# Side-chain swaps in a minibinder against a DUF3179 domain-containing protein

The surface covered by this 88-residue minibinder consisted largely of β-strands, bordered by loops and a helix, on a DUF3179 domain-containing protein from Gammaproteobacteria. Nothing was measured experimentally; all structures and effects on binding were predicted by computation.

Target sequence: MFNTPFNDIRLKNKQEVLALRFAGAPKNQLAIDTQFLIENPLYTNKVGQQKLIVLTDNTGANRVYDPEEVLLIHYDQDTTLTDNKGNRWLLTEGALTAADGKQLKRLPYHRAFWFGWYATYPNTRLIK

Starting binder: MRRKIKFDNGKTYVVEAEKFGEQIFVRLAEEKNGEPDENPTGASLFAADLKLIELYILSAASAKKFTKSDREKLKKALKELYKEVISQ

In the starting model, binder Phe20, Phe25 and Phe46 lay around target Lys46, which formed a salt bridge with binder Glu18. Binder Gln23 hydrogen-bonded to target Lys51, and binder Ser44 to the backbone of target Thr44. At each step, a script applied swaps to the current lead, the best design up to that point.

## Step 1: P40N and A60Q

The design with P40N and A60Q scored above the start and became the current lead. Neither loop position had made steady contact before. Binder Asn40 now grazed target Leu126 and Lys128, and binder Gln60 grazed target Asn40. The pose also shifted: binder Leu52 met target Ile73, and binder Asn39 traded packing against target Lys128 for a hydrogen bond to the Leu126 backbone. The gain may have come from this repositioning and could not be assigned to either swap.

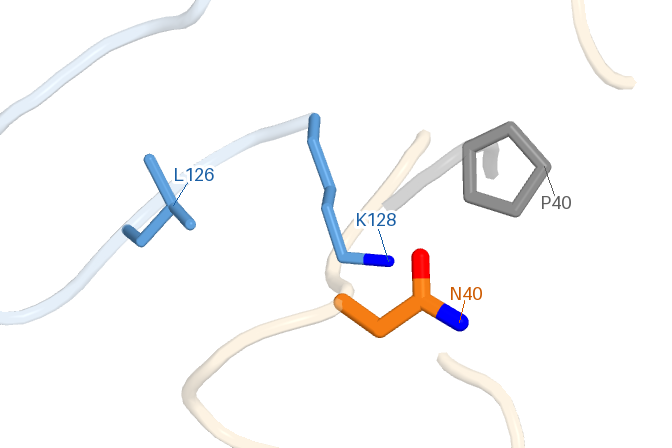
P40N near target Leu126 and Lys128 (blue), with the old side chain in gray, the new one in orange and the old binder laid onto the new pose. Dashes in these pictures mark polar contacts in a single prediction; the text follows the consensus of the predictions, so the two can differ.

## Step 2: E18T and N40F

Together, E18T and N40F scored far below the current lead. Binder Glu18 had paired with target Lys46, and binder Asn40 had lightly touched target Leu126 and Lys128. The variant could not be placed reliably on the target, leaving no new contacts to explain the drop, and both swaps were discarded.

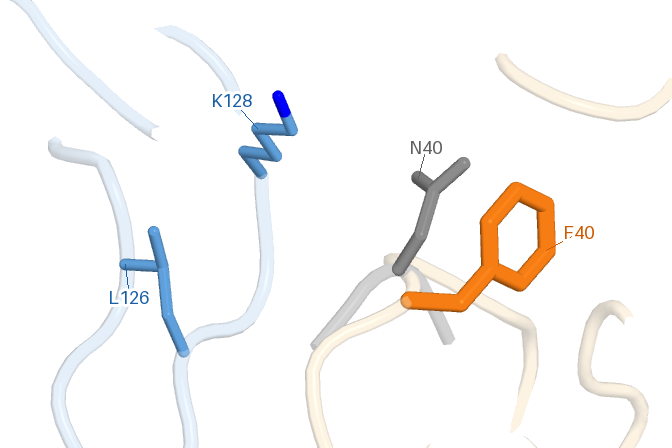
N40F with target Leu126 and Lys128.

## Step 3: Y56L

Y56L was predicted to strengthen binding greatly and was carried forward. In the binder's first helix, Tyr56 had rested against target Ile73 and hydrogen-bonded to its backbone. Leu56 kept the packing without the hydrogen bond, while binder Leu52 lost its contact with Ile73. Leucine probably fitted this aliphatic spot better than the bulkier aromatic ring, suggesting that a good nonpolar fit can outweigh a hydrogen bond.

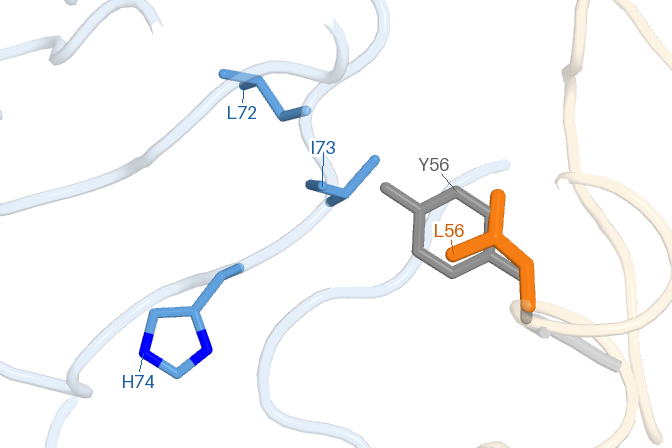
Y56L beside target Leu72, Ile73 and His74.

## Step 4: N39D and S62V

N39D with S62V outperformed the current lead in silico, and both swaps were kept. Binder loop residue Asn39 had been hydrogen-bonded to target Arg10 and packed against it. Asp39, similar in size but negatively charged, formed a salt bridge with that arginine and lay against both it and target Leu126. Binder position 62 made no steady contact before or after. The charge pair was the likelier explanation, although the swaps were not separated.

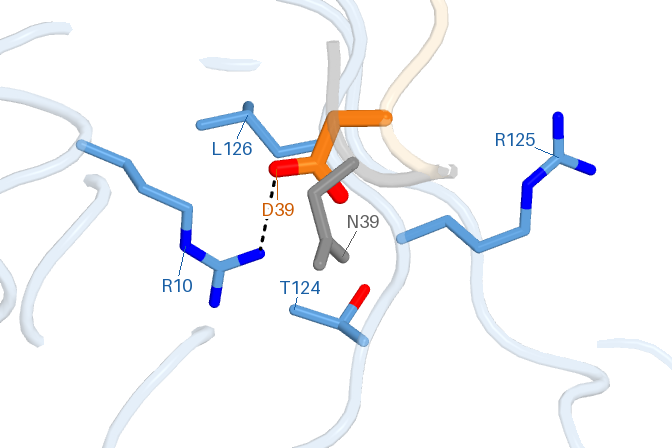
N39D with target Arg10, Arg125 and Leu126.

## Step 5: F46T

F46T was predicted to weaken binding sharply and was rejected. From the binder's fourth strand, Phe46 had covered target Asn45, Lys46 and Lys51; with threonine, no dependable binding arrangement emerged. Lysines have long hydrocarbon stems that can support an aromatic ring, and the small, polar threonine probably could not span them.

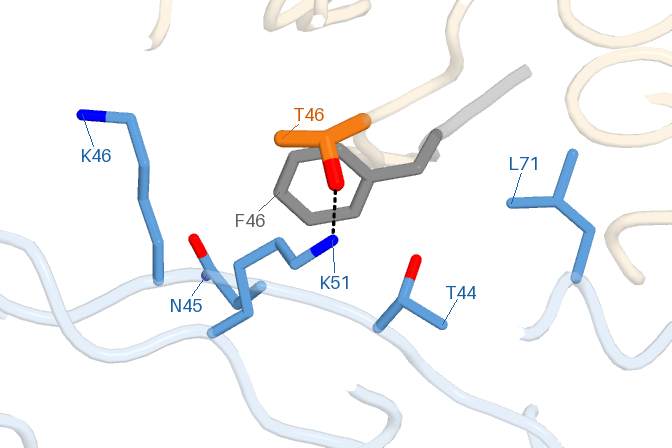
F46T among target Asn45, Lys46 and Lys51.

## Step 6: E18R and A48R

The pair E18R and A48R underperformed by a wide margin in silico and was dropped. Binder Glu18 had offset the charge of target Lys46, and binder loop residue Ala48 had just reached target Leu71. The variant's placement was uncertain. Repulsion between Arg18 and the lysine was plausible, as was crowding by Arg48, but neither was demonstrated.

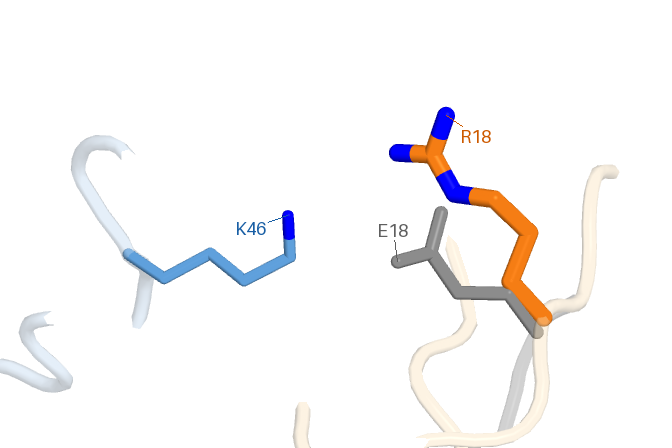
E18R near target Lys46, with the variant laid onto the earlier design's pose.

## Step 7: F46S and L56V

With F46S and L56V, the design scored far below the current lead, which stayed in place. Both swaps shrank packing side chains: binder Phe46 had lain over target Asn45, Lys46 and Lys51, and binder Leu56 against target Ile73. No trustworthy pose was obtained. Given step 5, losing the ring may have been enough, so the valine's share was unknown.

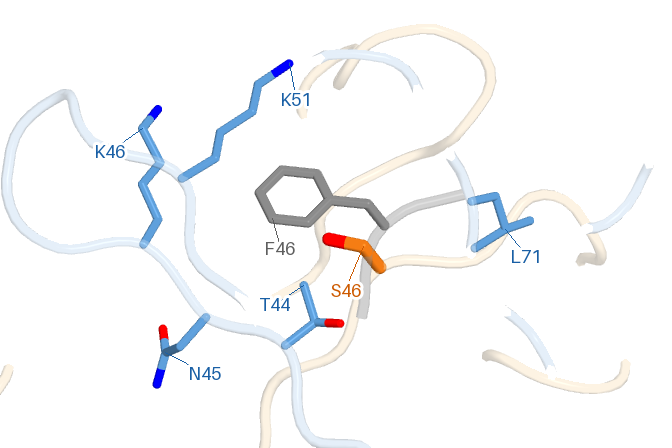
F46S with target Asn45, Lys46 and Lys51.

## Step 8: Q23F and N40D

Combining Q23F with N40D was predicted to weaken binding greatly, and neither was kept. Gln23, in the binder's third strand, had hydrogen-bonded to target Lys51 and the Glu69 backbone while leaning on Leu71. Phe23 lay against Glu69 and Leu71 but could form neither bond. Binder position 40, by then without steady contact, gained backbone hydrogen bonds to target Leu126 and Lys128 and packing against Ile127. Losing the glutamine's bonds may have outweighed these additions, though a cost from Asp40 could not be excluded.

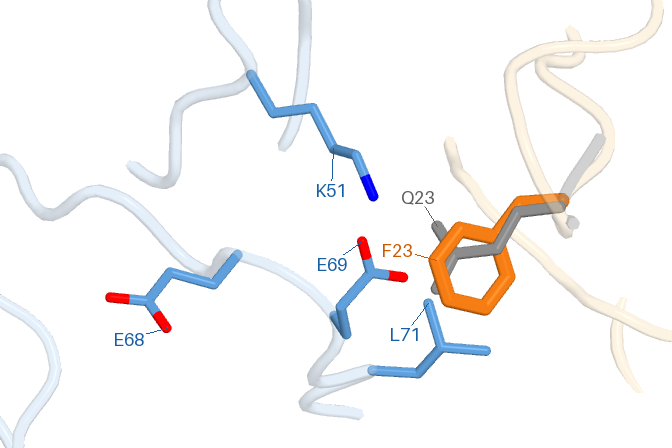
Q23F beside target Lys51, Glu69 and Leu71.

## Step 9: Q23R and F46Y

Q23R plus F46Y heavily underperformed the current lead in silico and was set aside. Binder Gln23 and Phe46 had both contacted target Lys51, but the variant had no well-defined position. Arginine brought positive charge toward that lysine, and tyrosine added a hydroxyl to a packed ring; either could have contributed.

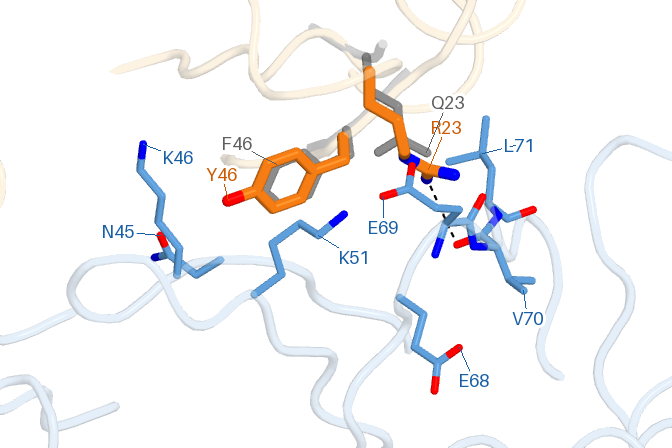
F46Y and Q23R with target Asn45, Lys46, Lys51, Glu69 and Leu71.

## Step 10: E38A and L56V

The variant carrying E38A and L56V scored far below the current lead and was not retained. Binder loop residue Glu38 had only skimmed target Arg125, and Ala38 skimmed Lys128. Binder Val56 made glancing contact with target Leu71 and Ile73 in place of leucine's packing against Ile73.

The pose shifted, bringing binder Asn40, Leu45 and Lys64 to target Phe36, Leu71 and Asn40, respectively. Meanwhile, binder Gln23 lost target Glu69 and Leu71, and binder Ser44 lost its hydrogen bond to target Tyr43. Valine may have been too short, but its effect was not isolated.

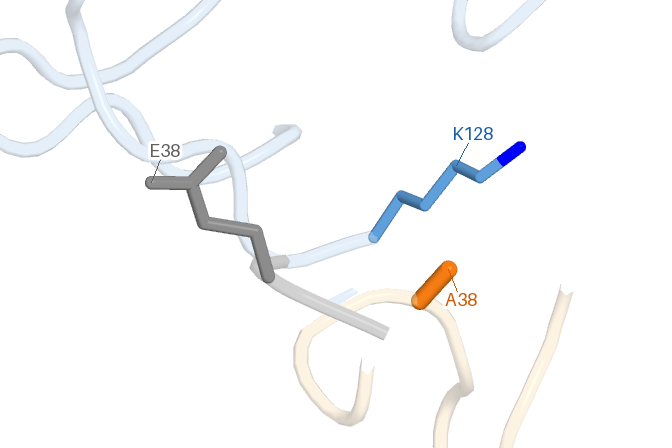
E38A near target Lys128, with the old binder laid onto the new pose.

## Step 11: L56S

L56S was predicted to weaken binding, so leucine stayed. Where binder Leu56 had nestled against target Ile73, serine made no lasting contact. Taken with step 3, this suggested a preference for a medium-sized nonpolar side chain, with serine too small and polar to engage the isoleucine.

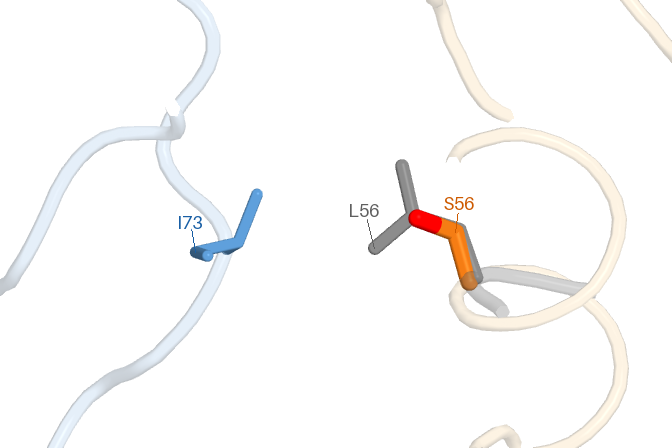
L56S beside target Ile73.

## Step 12: E18L

E18L scored about level with the current lead and was not adopted. The salt bridge from Glu18, in the binder's second strand, to target Lys46 disappeared, and Leu18 found no steady partner. The bridge apparently contributed little, as is common for charge pairs exposed to water. Its loss alone was therefore unlikely to explain steps 2 and 6.

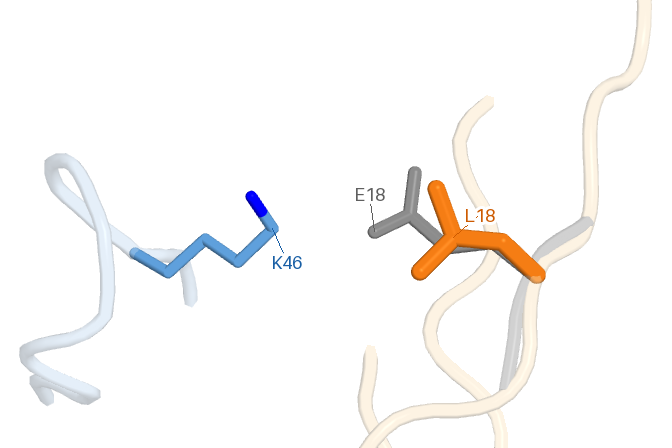
E18L beside target Lys46.

## Step 13: L45H and A61Y

Introducing L45H and A61Y left the design scoring far below the current lead, and both were dropped. Binder position 45 brushed target Thr44 with either side chain. Ala61, in the binder's second helix, had sat against target Glu39 and made a backbone hydrogen bond to target Asn40; Tyr61 kept neither contact. Binder Ser44 also lost its bond to target Tyr43, and binder Phe46 lost target Asn45. Tyrosine may have been too large for this close approach, although the histidine could have disturbed its strand neighbours.

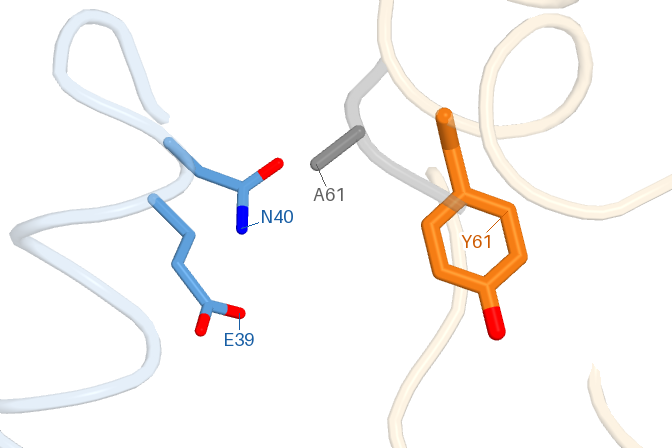
A61Y with target Glu39 and Asn40.

## Step 14: F46Y

On its own, F46Y was predicted to weaken binding severely and was rejected. Binder Tyr46 still lay over target Lys46 and Lys51 but no longer against Asn45, and binder Leu52 lost its packing with target Leu71. The site seemed to accommodate even one added hydroxyl poorly, perhaps through crowding or the cost of removing it from water. This swap could have accounted for the drop in step 9.

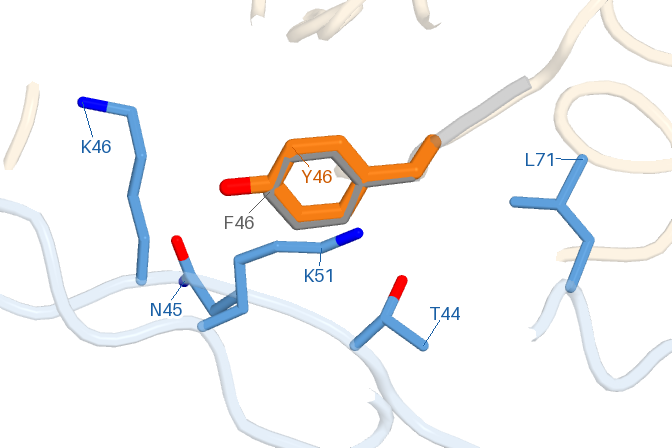
F46Y among target Asn45, Lys46, Lys51 and Leu71.

## Step 15: Q23R and E38R

Q23R and E38R together greatly underperformed in silico, leaving the current lead unchanged. Binder Gln23 had bonded to target Lys51 and the Glu69 backbone, and binder Glu38 had lain at the edge of target Arg125. The new complex was too uncertain to inspect. Adding positive charge near two basic target residues was a possible cause.

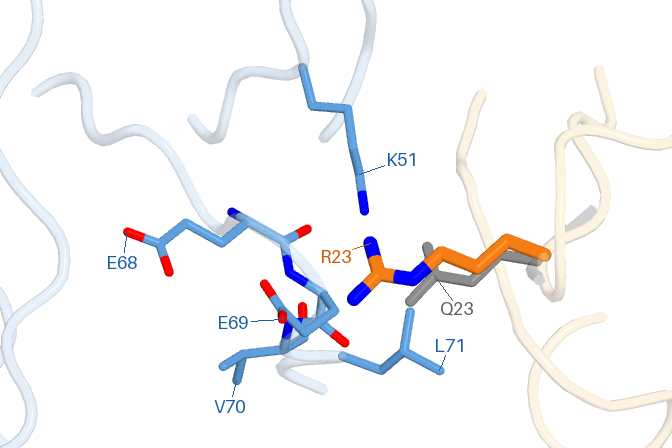
Q23R near target Lys51, Glu69 and Leu71, with the variant laid onto the earlier design's pose.

## Step 16: F20L and L56I

F20L with L56I scored far below the current lead and was discarded. Binder Phe20 had spread across target Lys46, Gln49 and Lys51, and binder Leu56 had met target Ile73. Although both replacements were hydrophobic, the variant settled into no convincing pose. Side-chain shape probably mattered at one or both positions.

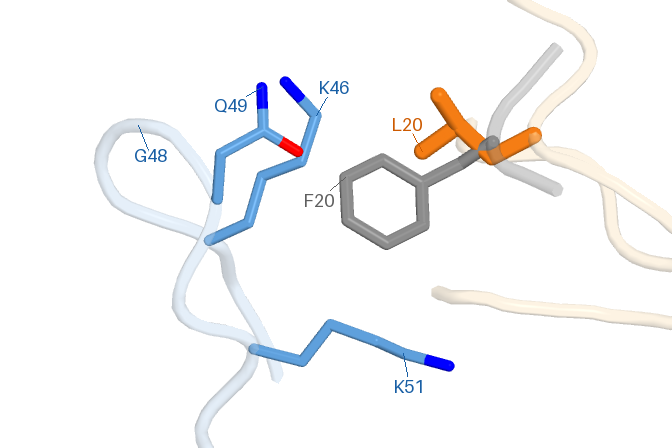
F20L with target Lys46, Gly48, Gln49 and Lys51.

## Step 17: D39Y and Q60L

D39Y and Q60L were jointly predicted to weaken binding by a large margin, and neither was carried forward. Binder Tyr39 preserved the packing against target Arg10 and Leu126 but lost the salt bridge. Binder position 60 stayed in marginal contact with target Asn40, while neighbouring Ala61 lost its contacts with target Glu39 and Asn40. The result was consistent with a useful charge pair at Arg10, but the disturbance around Ala61 offered another explanation.

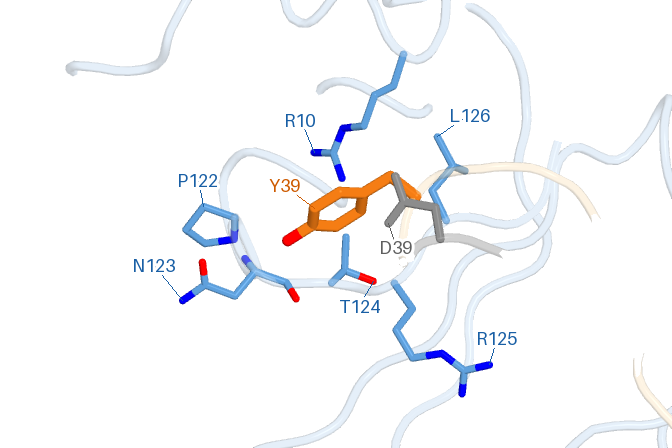
D39Y near target Arg10, Arg125 and Leu126.

## The design with P40N, A60Q, Y56L, N39D and S62V

The best design was the one reached in step 4. It scored far above the start, and its interface was predicted with confidence.

Final binder: MRRKIKFDNGKTYVVEAEKFGEQIFVRLAEEKNGEPDEDNTGASLFAADLKLIELLILSQAVAKKFTKSDREKLKKALKELYKEVISQ

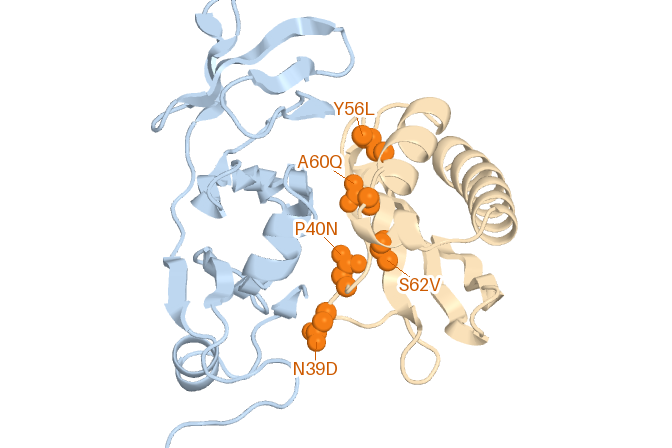
The whole final complex, with the target in pale blue, the binder in pale orange and the side chains that differ from the start as orange spheres.

## What the predictions favored against this target

The predictions favored an aromatic cluster, binder Phe20, Phe25 and Phe46, over the patch formed by target Asn45, Lys46, Gln49 and Lys51. Evidence was firmest for Phe46, where neither threonine nor tyrosine was tolerated; Phe20 was changed only in a pair, and Phe25 was never varied. Opposite target Ile73, leucine at binder position 56 outperformed both tyrosine and serine in silico.

With less certainty, since the evidence came from paired swaps, the models favored an acidic residue at binder position 39 facing target Arg10, a hydrogen-bonding glutamine at binder position 23 between target Lys51 and the Glu69 backbone, and a small residue at binder position 61 against target Glu39 and Asn40. The salt bridge from binder Glu18 appeared dispensable.

The predictions argued against shrinking or hydroxylating binder Phe46, shortening Leu56 and, more tentatively, placing arginines near the target's basic residues.